Client: The target is a DUF6036 domain-containing protein from Leptospira, with this sequence: MFLKKIQDKLSKEGIPFAIVGGYAVAIHGVARGTFDLDVITEISEENFLKLESILGSIGLKSILPISATEIFRNLELYQREKNLIAWNFVNPERQRESLDIILTEDIRNCKIEQVKTDFGSLTVISLEDLIRMKSKTNRAQDIEDVRALRKLK

The starting design is a 94-residue minibinder: SLELLLKEAVEVLQKQNTEAGRIIIFILKQVRKQSDVDKKLLEELAKAIINGDIKKAKKKIRELRKKSPGFKEAMNQAEFFYGEPFEKFEKAIN

Predicted structure:
Amino acid sequence: MFLKKIQDKLSKEGIPFAIVGGYAVAIHGVARGTFDLDVITEISEENFLKLESILGSIGLKSILPISATEIFRNLELYQREKNLIAWNFVNPERQRESLDIILTEDIRNCKIEQVKTDFGSLTVISLEDLIRMKSKTNRAQDIEDVRALRKLK
Amino acid sequence: SLELLLKEAVEVLQKQNTEAGRIIIFILKQVRKQSDVDKKLLEELAKAIINGDIKKAKKKIRELRKKSPGFKEAMNQAEFFYGEPFEKFEKAIN
Repeated sequence: MFLKKIQDKLSKEGIPFAIVGGYAVAIHGVARGTFDLDVITEISEENFLKLESILGSIGLKSILPISATEIFRNLELYQREKNLIAWNFVNPERQRESLDIILTEDIRNCKIEQVKTDFGSLTVISLEDLIRMKSKTNRAQDIEDVRALRKLK
Repeated sequence: SLELLLKEAVEVLQKQNTEAGRIIIFILKQVRKQSDVDKKLLEELAKAIINGDIKKAKKKIRELRKKSPGFKEAMNQAEFFYGEPFEKFEKAIN
């Protein structure tokens, strides 16, 4: 299971992360299908370098032809001028392994929860911060997610 | 559903493991995070990719670039990060 693989690897290596996006919606109890794994992390050069190296060790390669240093040092410019939202990683040898690092949030500004499941604990963004993140967009799926998540409160 | 078609299209491109495929994956992933995209045309692109219909896929990319601001923006992002005009990548799509 790819979610478990990412959770275990990043936890073991001490990378600050939290599950966001569609998987976070599901973890908080809103049944819906999702196939992308989205996480947030610490926005720092040291962390980006470690994260890229660790993901590479399990076969995940950035699809952008730019370095972790380049992404970090130009992040504000890329977000403002190029609307860069995510740093995408794929595994060329395992078609279902795709991970998105969401660049619009720094985990240090978010409340993080541990949620116990049958296959272990998952590190997930708080319900409140998940709603906040999804409320910033006009995507139809995000609007539906916000409605469903607010019913859990 | 559009989400399932896009996922399957990405998986096809991942298996091919080409630079053109990675550029299209980037575009599709950015488009998923955008709100201003023609969903019907995007569905047709995904189906063309899944079926290996290269000519139809190229045609739909050009249509989406013309008609969908979100898709045009994702293509502009791809051209910026990969340092090449998309027409060069279009020739490499197989």

How does it sit?

Consultant: The structures and binding effects are all computed, not measured, and may be mistaken. The binder's first helix lies against target Phe35, Val90, Gln95 and Arg96. Its second helix presents Lys29, Arg32 and Lys33 to the target's acidic Asp36, Asp38 and Asp100. Its fifth lays Phe80, Phe81 and Tyr82 against the target's Ile63 to Ile66 loop and nearby Tyr78 and Lys82.

Client: What does Q34E do?

Consultant: It is predicted to be neutral. In a binder loop, Gln34 only grazes target Asn83, whereas glutamate hydrogen-bonds to it. Binder Gln77 loses its own bond to that residue, perhaps cancelling the gain. The starting design remains the current lead.

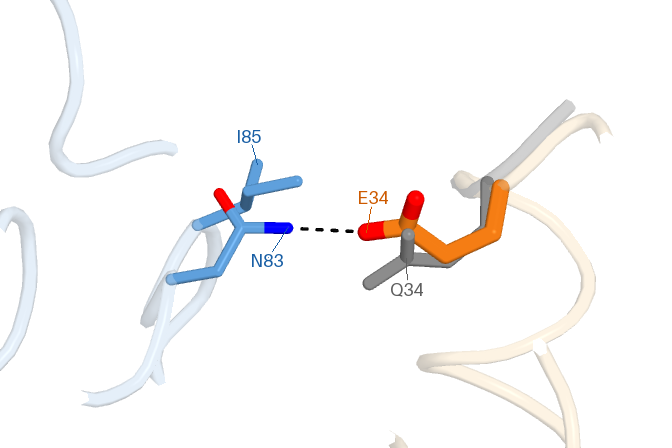
Q34E near target Asn83 and Ile85, with the old side chain gray, the new one orange and target residues blue. Dashes in these pictures mark polar contacts in a single prediction; only those that persist from model to model count as bonds in the text.

Client: And F26I, in the second helix?

Consultant: Predicted binding is essentially unchanged. Isoleucine covers target Ile63 and Leu64 as phenylalanine does, and also reaches Asn88, so a ring seems unnecessary here.

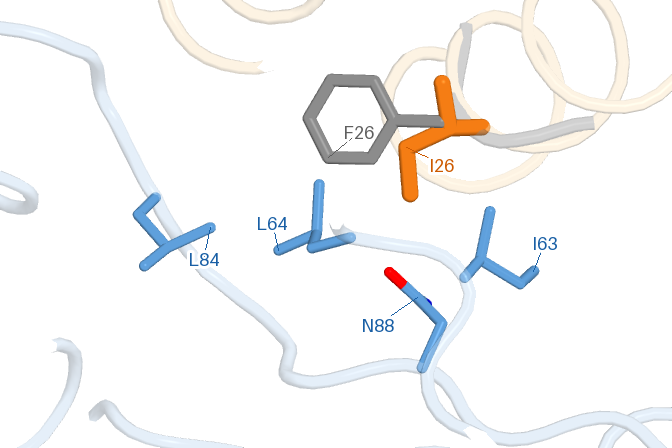
F26I beside target Ile63, Leu64 and Asn88.

Client: What about F81Y, in the fifth?

Consultant: This mutant ranks worse. Either ring nestles among target Leu64, Ile66, Tyr78 and Leu84, but tyrosine brings a hydroxyl that gains no hydrogen bond to the target, a likely cost in such nonpolar surroundings.

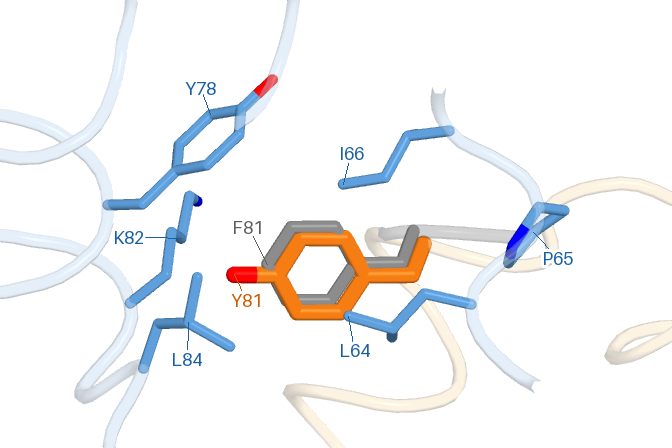
F81Y among target Leu64, Ile66, Tyr78 and Leu84.

Client: How does F80T+F81Y fare?

Consultant: It is predicted to be strongly deleterious. No reliable bound arrangement emerges, so the new contacts are unknown. Removing the ring that rests on target Tyr78 and Lys82 plausibly compounds the cost of F81Y.

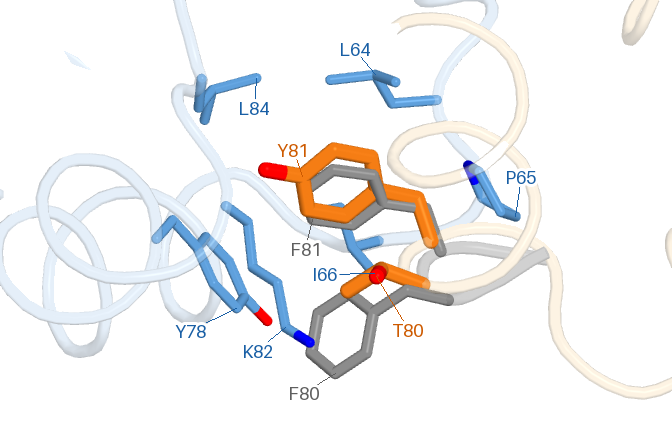
F80T+F81Y with target Leu64, Tyr78 and Lys82.

Client: And F80Q alone?

Consultant: Predicted binding is reduced. Glutamine still touches target Lys82 but gives up Tyr78, suggesting that contact between the two aromatic rings matters.

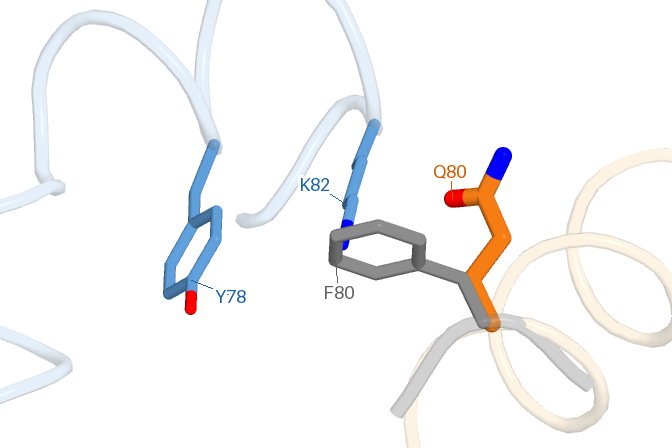
F80Q beside target Tyr78 and Lys82.

Client: What happens with K33F, in the second helix?

Consultant: The modelled interface improves greatly, and this mutant becomes the current lead. Binder Lys33 forms salt bridges with target Asp38 and Asp100 while lying against Ile85, Ala86 and Ile102. Phenylalanine keeps those three nonpolar neighbours, and binder Arg32 takes over both salt bridges. The hydrophobic patch probably gains a better partner while the acids stay paired.

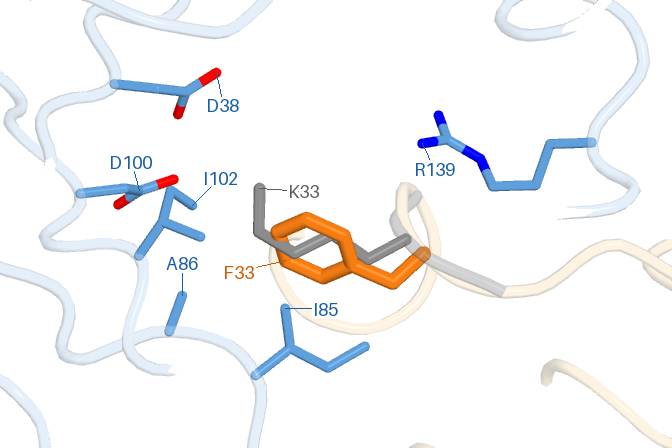
K33F with target Asp38, Ile85, Ala86, Asp100 and Ile102.

Client: What does adding Q14N+Y82F do?

Consultant: It is predicted to boost binding, and both mutations carry forward. In the first helix, Asn14 keeps glutamine's contact with target Val90 and its bond to the Asn91 backbone, and trades packing against Gln95 for another backbone bond. Binder Phe82 loses tyrosine's hydrogen bond to the target Ile63 backbone, but lies against Ile63 and Leu64 as well as Pro65. Either mutation could be responsible.

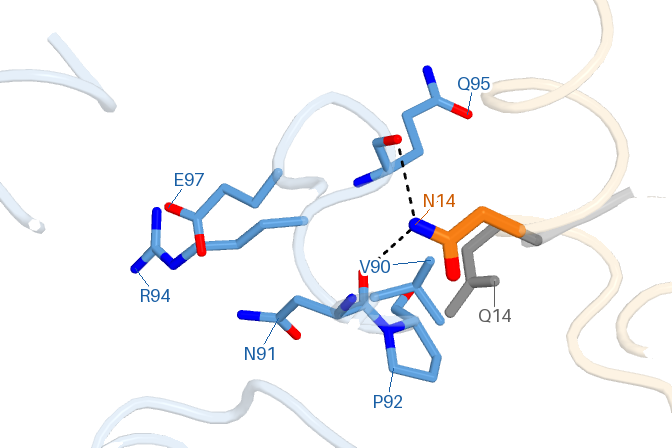
Q14N near target Val90, Asn91 and Gln95.

Client: And E73K, in the fifth helix?

Consultant: It ranks better and joins the current lead. The contacts do not explain why: glutamate only brushes target Lys82 and Asn83, and lysine has no lasting partner on the target.

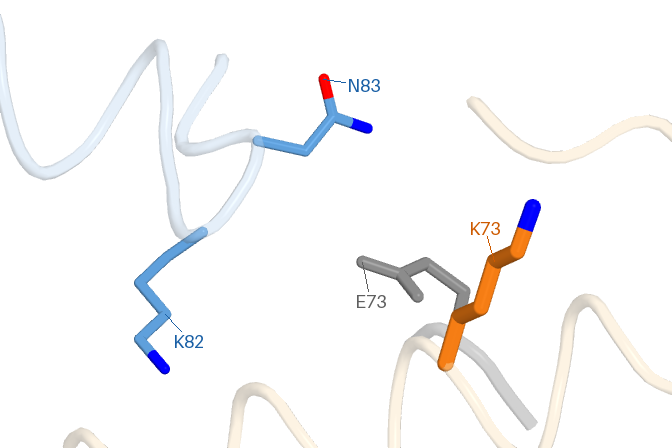
E73K near target Lys82 and Asn83.

Client: How about K7L+N14Q, both in the first helix?

Consultant: The pair is predicted to diminish binding. Binder Leu7 touches target Phe35 and Arg96 but lacks lysine's hydrogen bond to the Phe35 backbone. Binder Gln14 keeps the bond to target Asn91 and loses the one to Gln95. Either loss might matter.

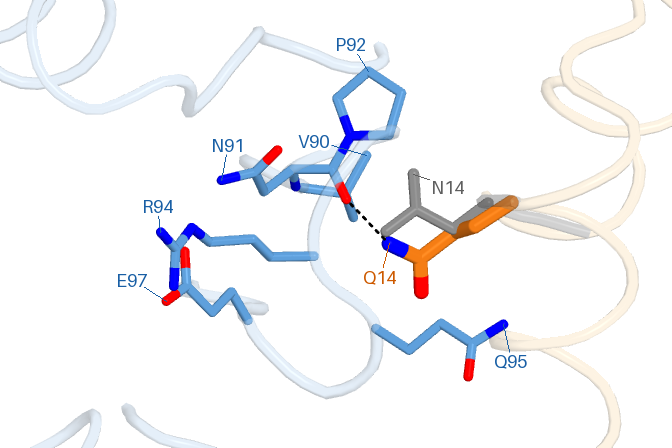
N14Q beside target Val90, Asn91 and Gln95.

Client: What does N14V do?

Consultant: It is predicted to be beneficial, giving a new current lead. Valine gives up the backbone bonds to target Asn91 and Gln95 and simply rests against Val90 and Gln95. A compact nonpolar group may suit this spot because it avoids the cost of stripping water from an amide.

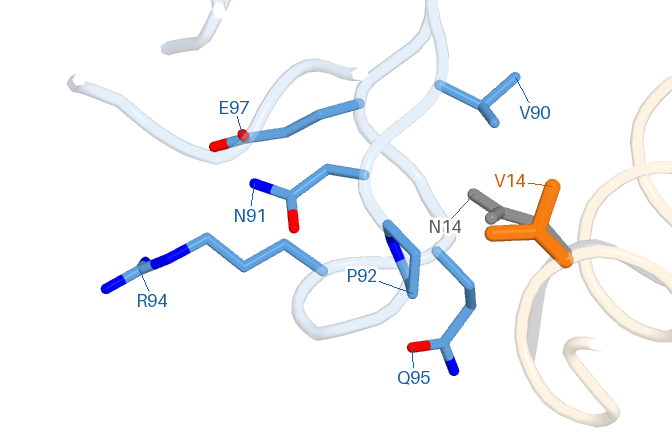
N14V with target Val90, Asn91 and Gln95.

Client: And L4V+F26S?

Consultant: The ranking hardly moves, so neither is kept. Binder Val4 meets target Phe35 as leucine does, while Ser26 largely loses phenylalanine's contact with target Leu64. That again suggests position 26 contributes little.

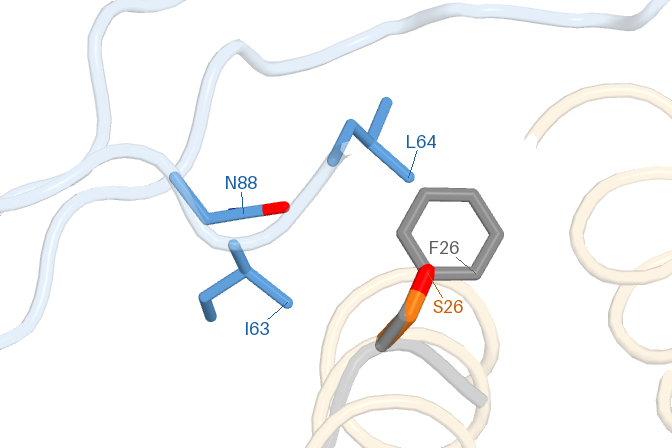
F26S near target Ile63, Leu64 and Asn88.

Client: What about F82P?

Consultant: The modelled interface deteriorates sharply. Binder Phe82 covers target Ile63 and Pro65, whereas proline holds no consistent contact. Lacking a backbone amide hydrogen, it may also distort the fifth helix, where binder Gln77 loses its bonds to target Lys82 and Asn83.

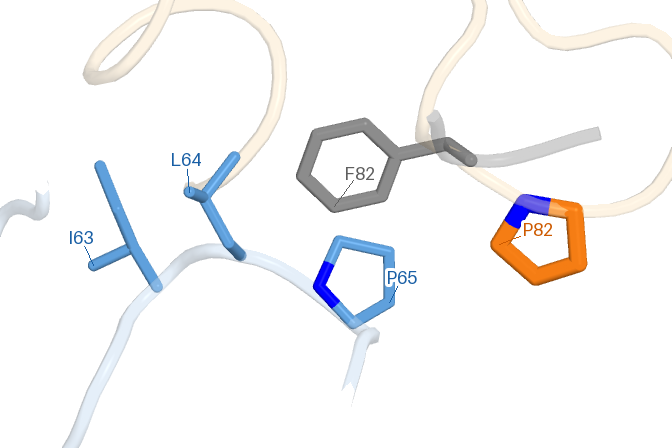
F82P beside target Ile63, Leu64 and Pro65.

Client: How does F81W compare with the current lead?

Consultant: It ranks worse. Tryptophan retains target Leu64, Ile66, Tyr78 and Leu84 but loses Lys82. Together with the tyrosine result, this suggests a site that prefers phenylalanine to larger, more polar rings.

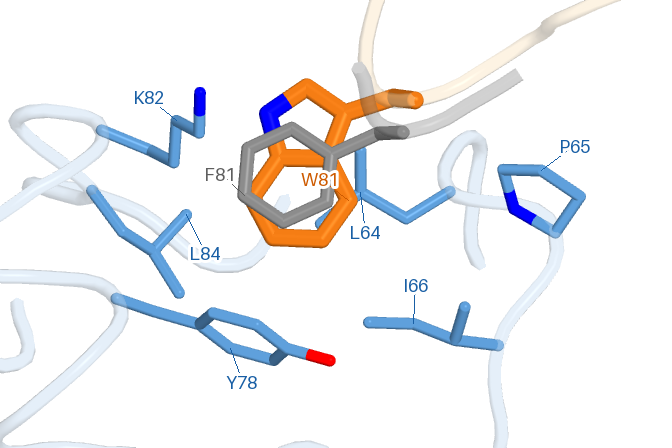
F81W among target Leu64, Ile66, Tyr78 and Leu84.

Client: And N17G, in the loop after the first helix?

Consultant: Predicted binding stays about level, and asparagine stays. Glycine drops the contact with target Pro92, but binder Val14 picks it up, which may compensate.

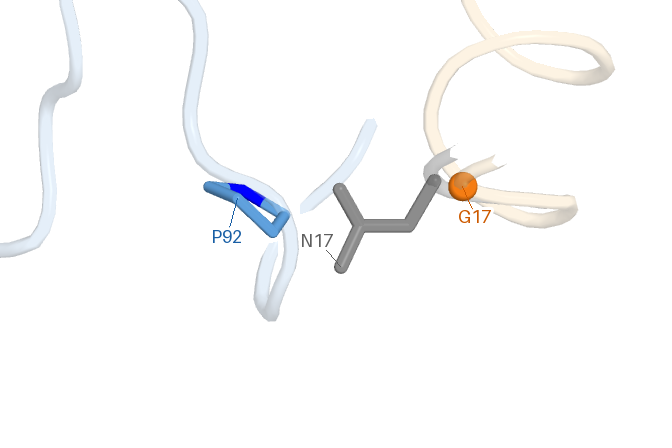
N17G next to target Pro92.

Client: What does Q77A+F80Y do?

Consultant: It is predicted to be neutral and is not carried forward. Binder Ala77 cannot make glutamine's bonds to the backbone of target Lys82 and Asn83, while binder Tyr80 preserves the ring contacts with target Tyr78 and Lys82. Those bonds look dispensable, unless the two mutations offset each other.

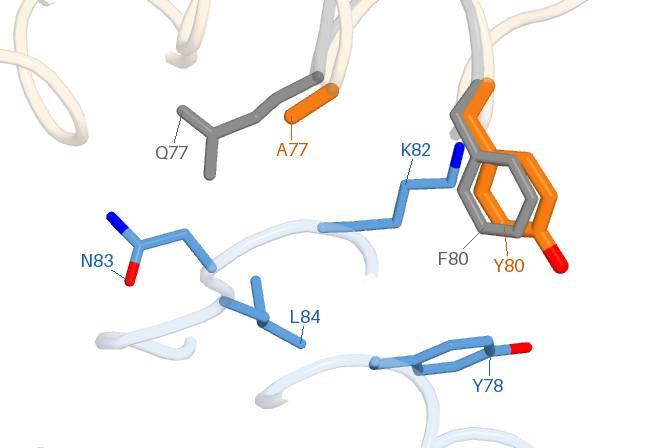
Q77A+F80Y with target Tyr78, Lys82 and Asn83.

Client: How about F80R?

Consultant: It is predicted to be deleterious. Arginine gains a salt bridge with target Glu81 but abandons Tyr78 and Lys82. The charge pair apparently cannot replace aromatic packing.

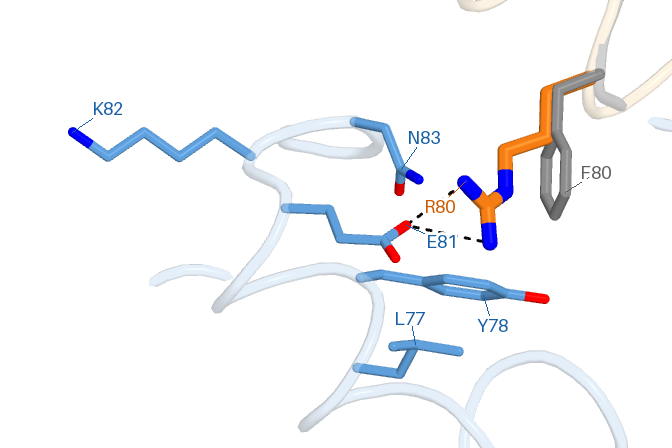
F80R near target Tyr78, Glu81 and Lys82.

Client: And Q30Y, in the second helix?

Consultant: It ranks about the same, so the current lead stands. Tyrosine swaps glutamine's hydrogen bond to target Asn88 for bonds to the backbone of Lys82 and Asn83. Binder Gln77 loses those same partners, so there is probably no net gain.

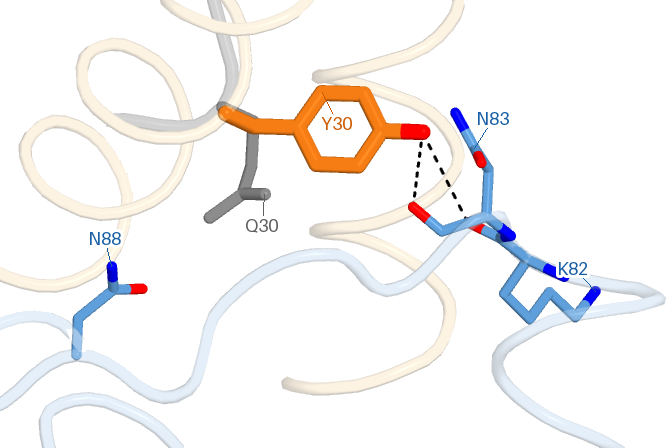
Q30Y with target Lys82, Asn83 and Asn88.

Client: Which design ranks best overall?

Consultant: The one carrying Q14V+K33F+E73K+Y82F, which ranks far above the start and has a confidently predicted interface: SLELLLKEAVEVLVKQNTEAGRIIIFILKQVRFQSDVDKKLLEELAKAIINGDIKKAKKKIRELRKKSPGFKKAMNQAEFFFGEPFEKFEKAIN

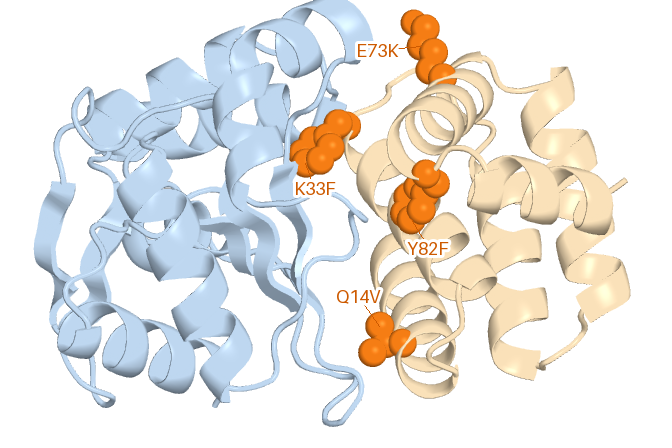
The whole final complex, with the target pale blue, the binder pale orange and side chains that differ from the start as orange spheres.

Client: What does this target want from a binder?

Consultant: The predictions favor nonpolar packing, especially from a row of rings on the binder's fifth helix. That means an aromatic residue at 80 against target Tyr78, phenylalanine at 81 among target Leu64, Ile66 and Leu84, and a ring at 82 over target Ile63 and Pro65. They strongly favor phenylalanine over lysine at binder position 33, against target Ile85 and Ala86, with binder Lys29 and Arg32 pairing with the nearby acids. They also prefer a compact valine at binder position 14, beside target Val90, and, for unclear reasons, lysine at 73.

Binder positions 17, 26, 30 and 34 appear tolerant of the changes tried. The predictions argue against glutamine or arginine at 80, tyrosine or tryptophan at 81, and K7L+N14Q, and most strongly against F80T+F81Y and proline at 82.